The target is a DUF833 domain-containing protein from Eurotiomycetidae.

Target sequence: MCIALISTAHPSYPLILIDNRDEFLHRPTAALDWWPSPKSHILGSRDMARTAHGTWLGVTRSGKIAVLTNYREASTSAAAIIGQRSRGQMVNGFLEATQDTTAREYVEQLVSSGDAQLAGGFSLACGDVKGPLAIVSNRVEGKNGITWIAGRKGETVGLSNTVFGDRSWPKILDGERLMKEAIEASVKIGESEDGLVDRLLGLLSTDTLPRLDEGGGLETYIDLLKESIFVPVIGDKEEEDLWKKRFQKHVHHHNRNNSHDSNGGGEEGKKIHHHHAGEEICSSRVHDKVDVIPPPSPREPPSHMYMSGVYGTQKQTVVLVHESGRLKYVERTLFDDDAKAIPIGEGDRVFEFMVERQGGGDGEGGEKVG

Starting minibinder: RPMTFEEAVRLYERAERIRRASLAIFRDPSSSGEEKERARYNYAVMMTLQDLLVDGDREEARREAEEVLGR

Co-folded model of the target and the binder:
């Protein structure tokens, strides 16, 4: 699950974007950084569970910004929801596009070509940090799925795992209200930039998740996730212990497959083999010295390991675009990939850079402050 | 061989049936701890297959299905 809150209401910050990423805590995610070459113009965390190593939220040196949310399908028709294109390509394609590609060109092409409809359900917000931003929800027909926001001051909107404009999700309504209130309060007291960041991270920590009498995992809470901006850890020590047990079993299975002839002959109808016929325990497929040589490192766990275990808000993000053109990107990581809590502040990464095109690429990536 | 659209539909529907059955086993007070553990695993695997199919990653979906369903 994900929620993004986007506002132009602050007089000193033409754009503020904040985000919670809710995920299985064992899902491998790269920390906020400039991407490796040849995509070093992109700043964002990366989902390492997919081979694309793409993102859900990022910015570029030239001032592009994009965030994607997966649509939670209500239909039971498989034919209506199965995609032919990755949803991640929708956000990453915009961030990877040439500096001259506008949001209007990008989203109009997605809709007119039919490419948006070939993906599973999503909402994409993308554009220039100076505005406006396009929002595309591909579960809304045609050009009615394109909405423009952030074209003027005083706008505050929320986006989550539904179509843009859906008013039935409490966390969207609460998020929009709380963001307006947070900005107003910060302005009223003349708060420092660090004070504003702390206030917005506090907003992203708003926990209104209904607690069920019996415990349970994500399968129990999934319909309640629309209630809360912040998702506390779902799953207990038993859930985590079961995950670790399955992970160790997977690692053992892969080591066994790598270490001997899987079609071992003698026991399954084939003779025990060595490096040549008949008398050998191992065939040429399997080194008979595998027991002497350390086993190869385990291959990456299968995808289903990343869709299980304890779940919750893993990362909180604050992006501030100052009227001077300075962009501040703050990421708070709350849990590591072992699902261990990171003390507040110790998982923070902070980047700042000027969005001006003439100055934006002169050096290395933006300076890391945290 | 690339998975066809029709094959993807059938796999998604099979995954949905297994996922729903797994949830029912988990919610049944008479299920043993071992049955609940197996149901949680089956739920997670089927949900992953469905997510991969929604994202059009049919090659990875086939790989996951073969590992778990033996096909």
């Amino acid at each position: 699950m994900c929620i993004a809150l986007i506002s132009t209401a602050h007089p000193s910050y033409p754009l503020i974007l904040i985000d919670n990423r809710d995920e299985f805590l064992h899902r491998p995610t790269a920390a906020l950084d400039w991407w490796p070459s040849p995509k070093s113009h992109i700043l964002g965390s990366r989902d390492m569970a997919r081979t694309a190593h793409g993102t859900w939220l990022g910015v570029t040196r030239s001032g592009k910004i994009a965030v994607l949310t997966n649509y939670r399908e209500a239909s039971t028709s498989a034919a209506a929801i199965i995609g032919q294109r990755s949803r991640g390509q929708m956000v990453n394609g915009f961030l990877e596009a040439t500096q001259d590609t506008t949001a209007r060109e990008y989203v109009e092409q997605l809709v007119s070509s039919g490419d948006a409809q070939l993906a599973g359900g999503f909402s994409l917000a993308c554009g220039d940090v100076k505005g406006p931003l396009a929002i595309v929800s591909n579960r809304v027909e045609g050009k009615n799925g394109i909405t423009w926001i952030a074209g003027r001051k005083g706008e505050t909107v929320g986006l989550s795992n539904t179509v843009f404009g859906d008013r039935s999700w409490p966390k969207i309504l609460d998020g929009e209200r709380l963001m307006k209130e947070a900005i107003e309060a910060s302005v009223k007291i003349g708060e420092s930039e660090d004070g504003l960041v702390d206030r917005l991270l506090g907003l992203l920590s708003t926990d209104t998740l209904p607690r069920l009498d019996e415990g349970g995992g994500l399968e129990t809470y999934i319909d309640l996730l629309k209630e809360s901006i912040f998702v506390p850890v779902i799953g207990d020590k038993e859930e985590e212990d079961l995950w670790k047990k399955r992970f160790q079993k997977h690692v053992h299975h892969h080591n066994r497959n790598n270490s001997h002839d899987s079609n071992g002959g003698g026991e399954e109808g084939k003779k025990i083999h060595h490096h040549h016929a008949g008398e050998e325990i191992c065939s040429s497929r399997v080194h008979d010295k595998v027991d002497v040589i350390p086993p190869p490192s385990p291959r990456e766990p299968p995808s289903h390991m990343y869709m299980s275990g304890v779940y919750g808000t893993q990362k909180q993000t604050v992006v501030l675009v100052h009227e001077s053109g300075r962009l501040k990107y703050v990421e708070r990581t709350l849990f590591d990939d072992d699902a261990k809590a990171i003390p507040i502040g110790e998982g923070d990464r902070v980047f700042e850079f000027m969005v001006e095109r003439q100055g934006g690429g002169d050096g290395e990536g933006g300076e890391k402050v945290g | 061989r690339p998975m066809t659209f029709e094959e993807a539909v059938r796999l998604y529907e099979r995954a949905e049936r297994i996922r729903r059955a797994s949830l029912a086993i988990f919610r049944d007070p008479s299920s043993s701890g071992e049955e609940k553990e197996r149901a949680r695993y089956n739920y997670a695997v089927m949900m992953t297959l469905q997510d991969l199919l929604v994202d059009g990653d049919r090659e990875e979906a086939r790989r996951e299905a073969e590992e778990v369903l033996g096909r």

All structures and effects on binding described here are computed predictions, not laboratory measurements.

What happens when the binder's second helix takes the mutation Tyr41 to Val?

Predicted affinity falls sharply. Tyrosine lies against target Arg246 and His304 and hydrogen-bonds to the histidine. Valine is probably too short to reach either, though the variant has no reliable pose to show this.

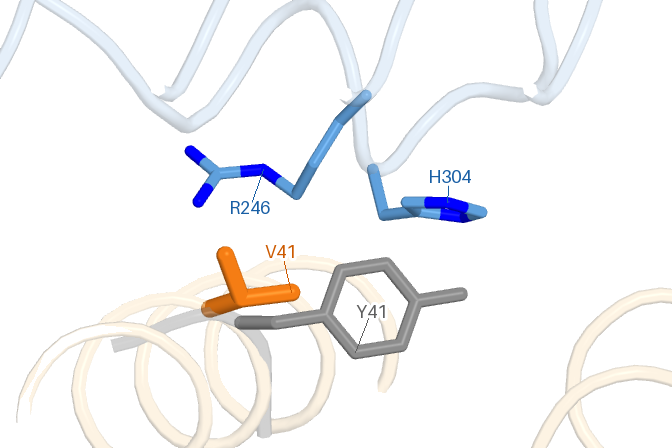
Tyr41 to Val beside target Arg246 and His304, with the old side chain gray, the new one orange and target residues blue. In every panel, a dashed line is a polar contact in that particular model; the text counts only contacts that most of the models share.

How does Val45 to Thr, one turn along, fare?

It ranks worse than the start. Valine rests on target His304, and swapping a methyl for a hydroxyl may spoil that packing, but the new binding arrangement is uncertain.

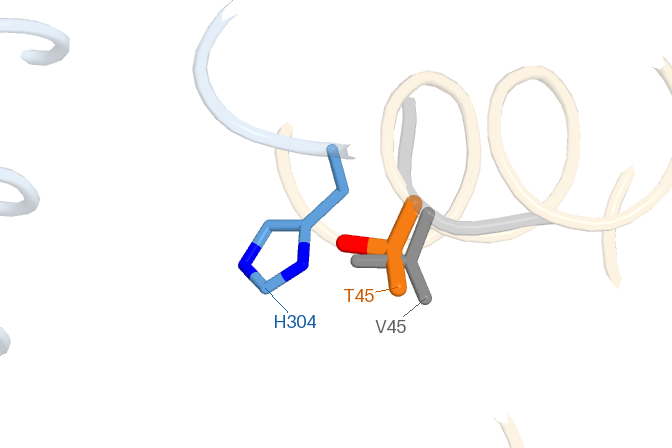
Val45 to Thr, overlaid on the starting pose near target His304.

What about pairing Tyr41 to Gln with Thr48 to Trp in the same helix?

The pair is predicted to be harmful, and the variant cannot be placed with confidence. Binder Thr48 fits against target Ser303, His304 and Met307, where tryptophan may be too bulky. Its effect cannot be separated from the loss of tyrosine.

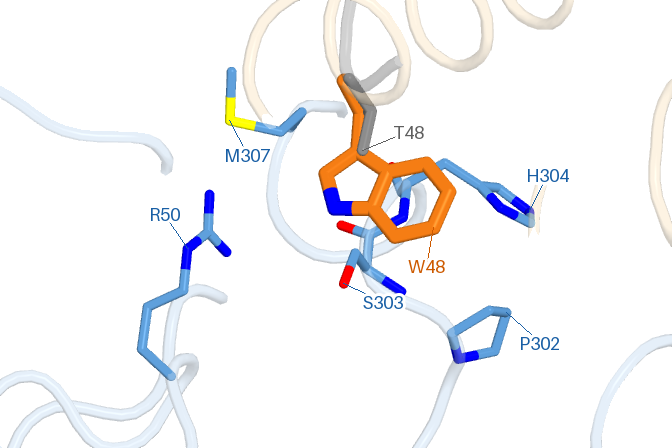
Thr48 to Trp on the starting pose, near target Ser303, His304 and Met307.

What comes of Asp55 to Arg in the second helix with Glu64 to Ser in the third?

The modelled interaction gets much weaker. Binder Asp55 forms a salt bridge with target Arg87 and hydrogen-bonds to its backbone, while binder Glu64 hydrogen-bonds to target Ser303 and His304. Arginine could bring charge repulsion and serine may fall short, but no dependable pose tests either idea.

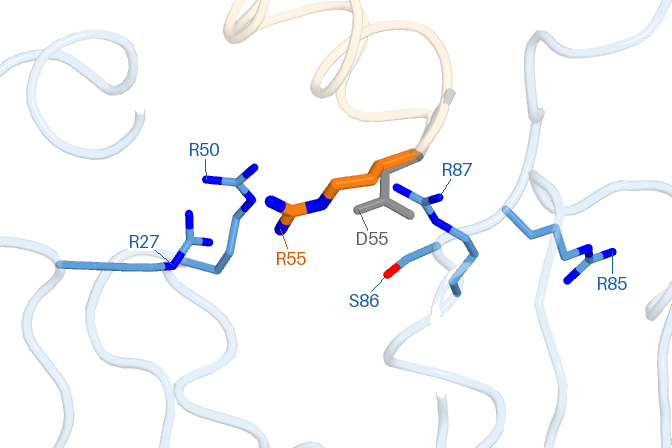
Asp55 to Arg on the starting pose, near target Arg50, Ser86 and Arg87.

Does Glu13 to Tyr, in the first helix, make a difference?

It gives a far poorer predicted binder, with no clear placement. The glutamate only grazes target Ala78, so its contacts do not explain the loss.

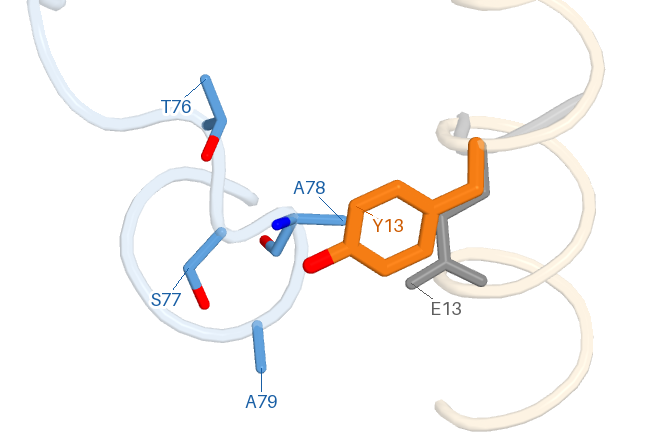
Glu13 to Tyr on the starting pose, beside target Ser77, Ala78 and Ala79.

And Phe26 to Tyr in the first helix, together with Asp55 to Pro?

This variant ranks far worse, and its pose is uncertain. Binder Phe26 hardly meets the target, whereas Asp55 holds target Arg87 and shares a backbone hydrogen bond with target Ser86. Proline lacks both the charge and a backbone NH, making it the likelier, though unproven, cause.

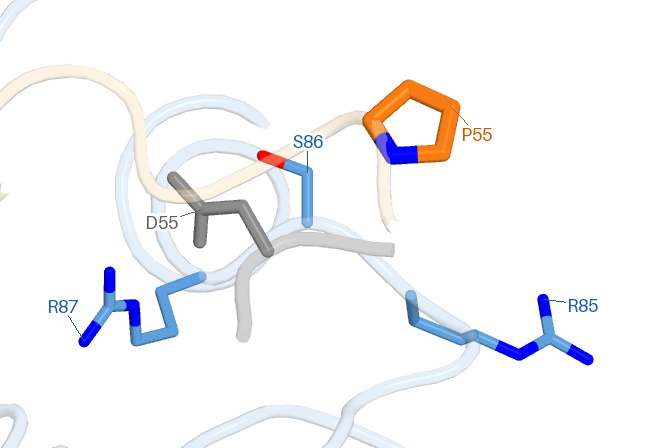
Asp55 to Pro on the starting pose, beside target Arg85, Ser86 and Arg87.

What does Val54 to Thr do, late in the second helix?

Predicted affinity rises, and this variant replaces the start as the current lead. Threonine keeps valine's backbone hydrogen bonds to target Gly83 and Gly120 and its contact with target Arg87, and also reaches target Ile81. A small polar side chain may suit this backbone-rich spot.

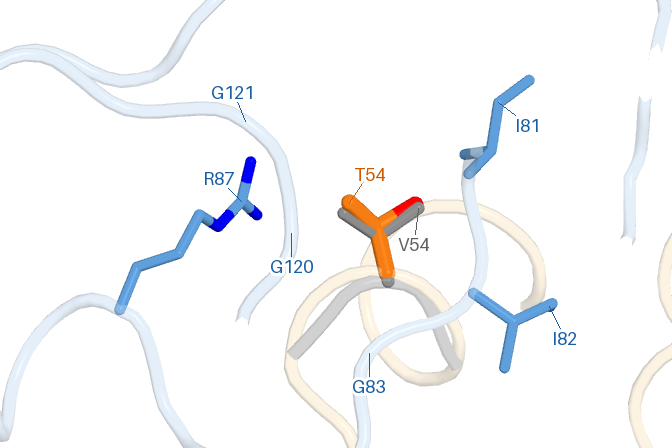
Val54 to Thr among target Ile81, Gly83, Arg87 and Gly120.

How does Asp51 to Glu, one turn earlier, compare?

It ranks worse than the current lead. Aspartate forms salt bridges with target Arg50 and Arg87, while glutamate keeps only the contact with target Met307. The binder shifts, and its Asp55 loses a hydrogen bond to the backbone of target Arg87. With charge unchanged, length appears to matter.

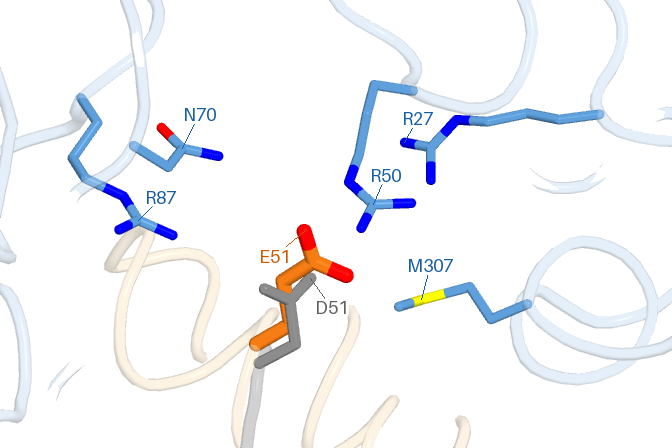
Asp51 to Glu near target Arg50, Arg87 and Met307.

What follows from Leu53 to Lys, also in the second helix?

The mutation is predicted to be very harmful and leaves no trustworthy pose. Leucine hydrogen-bonds to target Gly83 through its backbone, which lysine could also do, so that contact offers no explanation.

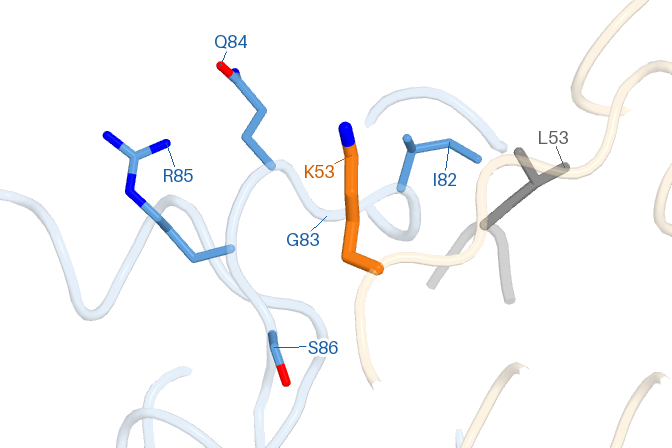
Leu53 to Lys on the earlier pose, near target Ile82, Gly83 and Gln84.

What if the second helix takes both Arg40 to Tyr and Tyr41 to Glu?

The modelled interaction gets stronger, and both join Thr54 in the current lead. Arginine's salt bridges to target Glu219 and Glu239 give way to a ring that lies against target Glu239, Leu242 and Ser308 and hydrogen-bonds to the backbone of target Gly309. Binder Glu41 still touches target Arg246 but lets go of His304.

The pose shifts, bringing binder Phe26 onto target Glu238, Glu239 and Leu242, while binder Asp51 loses its bridge to target Arg87. The new aromatic packing may outweigh the losses, but neither mutation can be credited alone.

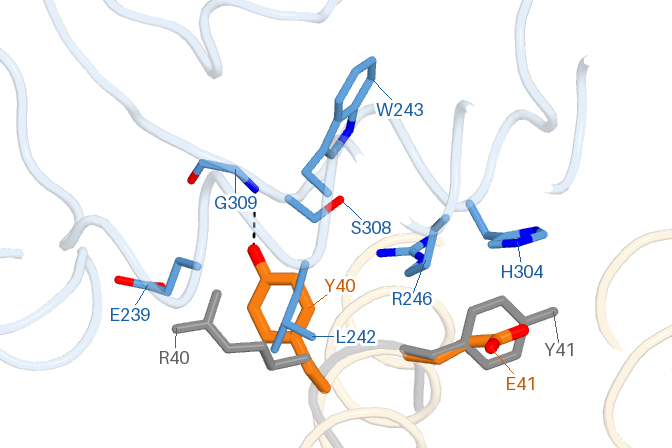
Arg40 to Tyr and Tyr41 to Glu on the new pose, near target Glu239, Leu242, Arg246 and Gly309.

What is the effect of Arg58 to Trp in the third helix?

It is predicted to be helpful and is carried forward. Arginine only brushes target Gly83 and Gln84, whereas tryptophan covers both and hydrogen-bonds to the glycine's backbone. A broad ring seems to suit this loop, even though binder Thr54 loses contact with target Ile81.

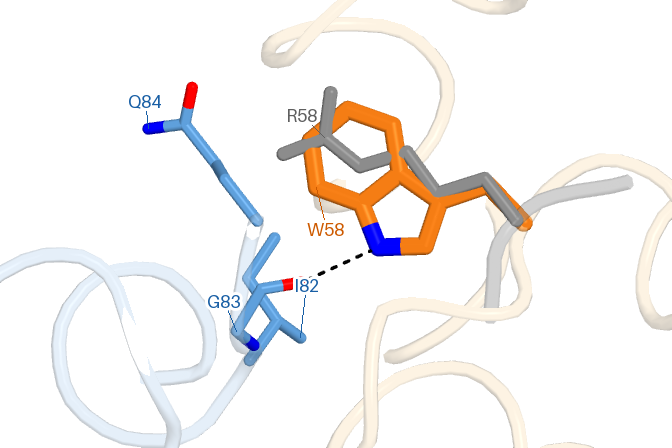
Arg58 to Trp beside target Ile82, Gly83 and Gln84.

How does the current lead respond to Glu41 to Phe?

Predicted affinity falls. Phenylalanine touches target Leu242, Arg246 and His304, but gives up the salt bridge that glutamate now makes with Arg246. The binder also moves, separating its Arg27 from target Asp236 and its Thr48 from target His304. The added packing apparently does not repay these losses.

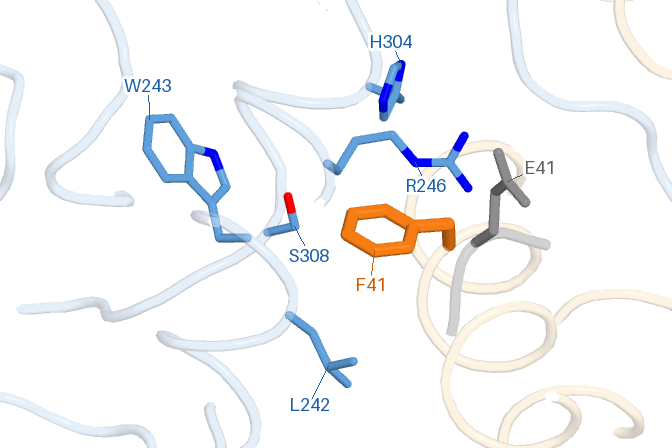
Glu41 to Phe among target Leu242, Arg246 and His304.

And if Glu41 to Phe comes with Met47 to Gln in the same helix?

The result is a poorer predicted binder than the current lead. The bridge to target Arg246 again disappears, and binder position 47 trades packing against target Phe24 for a hydrogen bond to the backbone of target Met307. Since phenylalanine alone also ranks worse, glutamine's own effect is unclear.

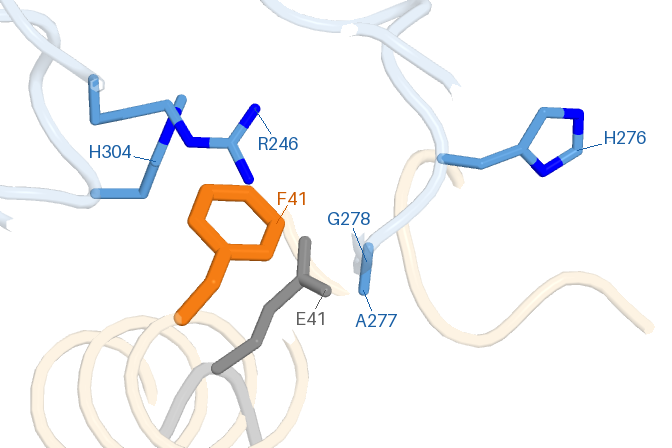
Glu41 to Phe near target Arg246, His276 and His304.

Where does Asp51 to Glu combined with Trp58 to Arg land?

The modelled interaction gets weaker. Glutamate preserves aspartate's salt bridges to target Arg27 and Arg50. Arginine keeps the hydrogen bond to target Gly83 but loses tryptophan's packing on that loop. The lost packing is a plausible cause, though earlier variants count against both mutations.

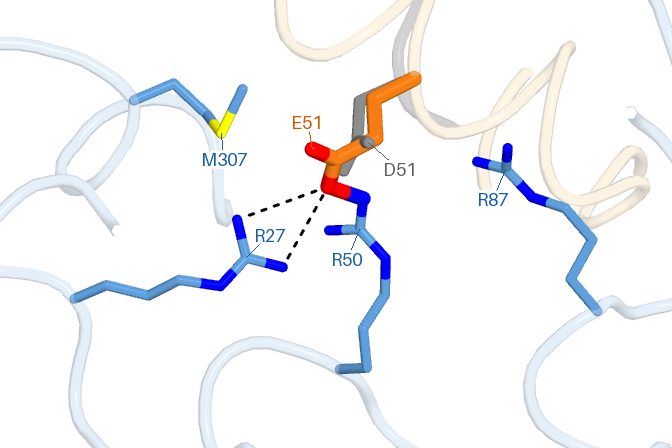
Asp51 to Glu among target Arg27, Arg50, Arg87 and Met307.

What do Glu13 to Ile and Asp55 to Glu do together?

They are predicted to be harmless but bring no clear gain, so neither is kept. Isoleucine touches target Ala78 as glutamate does. Binder Glu55 retains the salt bridge to target Arg87, loses the one to Arg50 and adds a hydrogen bond to target Ser86, perhaps an even trade.

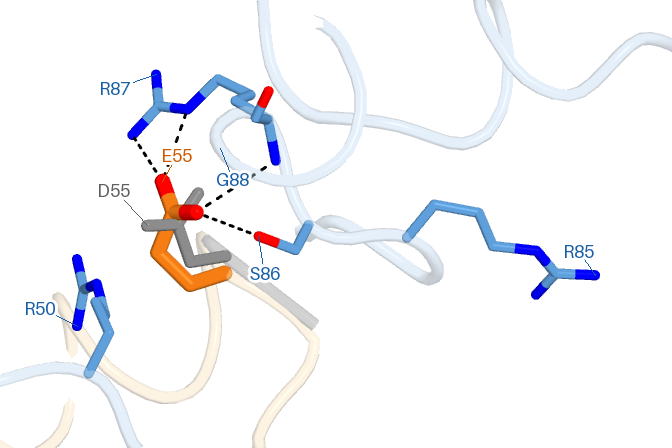
Asp55 to Glu beside target Arg50, Ser86 and Arg87.

What about Thr54 to Ser?

Predicted affinity stays about level, and threonine remains. Serine sits only loosely against the target, without threonine's backbone hydrogen bond to target Gly83. The shared hydroxyl may matter more than the methyl, though the contacts do not establish this.

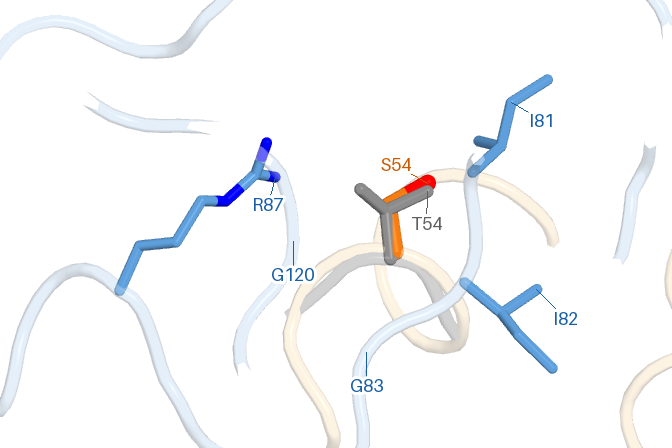
Thr54 to Ser near target Ile81, Gly83, Arg87 and Gly120.

Which design ranks best overall?

The one carrying Arg40 to Tyr, Tyr41 to Glu, Val54 to Thr and Arg58 to Trp is a far better predicted binder than the start, with a confidently modelled interface.

Final sequence: RPMTFEEAVRLYERAERIRRASLAIFRDPSSSGEEKERAYENYAVMMTLQDLLTDGDWEEARREAEEVLGR

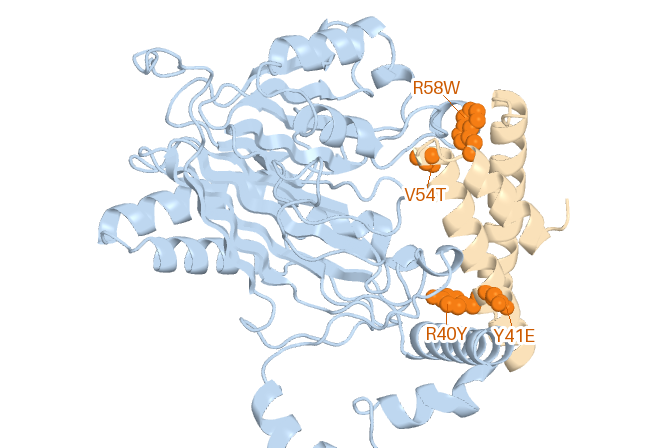
The final complex, with the target pale blue, the binder pale orange and the mutated side chains as orange spheres.

What does this target want from a binder?

The predictions favor acidic residues facing the target's arginines: binder Glu41 at Arg246, the short Asp51 at Arg27 and Arg50, and Asp or Glu at binder position 55 at Arg87. They also favor aromatic rings in particular places, with binder Phe26 and Tyr40 on the target helix bearing Glu239 and Leu242, and binder Trp58 over target Gly83 and Gln84. Support for Tyr40 comes only in combination with Glu41.

Binder position 54 does best with a small hydroxyl-bearing residue, within a stretch whose backbone hydrogen-bonds to target Gly83. Binder Val45 and Thr48 sit against target His304. Binder Phe5, Val9 and Tyr12 cover the patch around target Ile82, though no variant tests them.

The predictions argue against Val or Phe at binder position 41, Thr at 45, Glu at 51, Tyr at 13 and Lys at 53. Trp at 48 and Arg or Pro at 55 also look unfavorable, although each appears only alongside another mutation.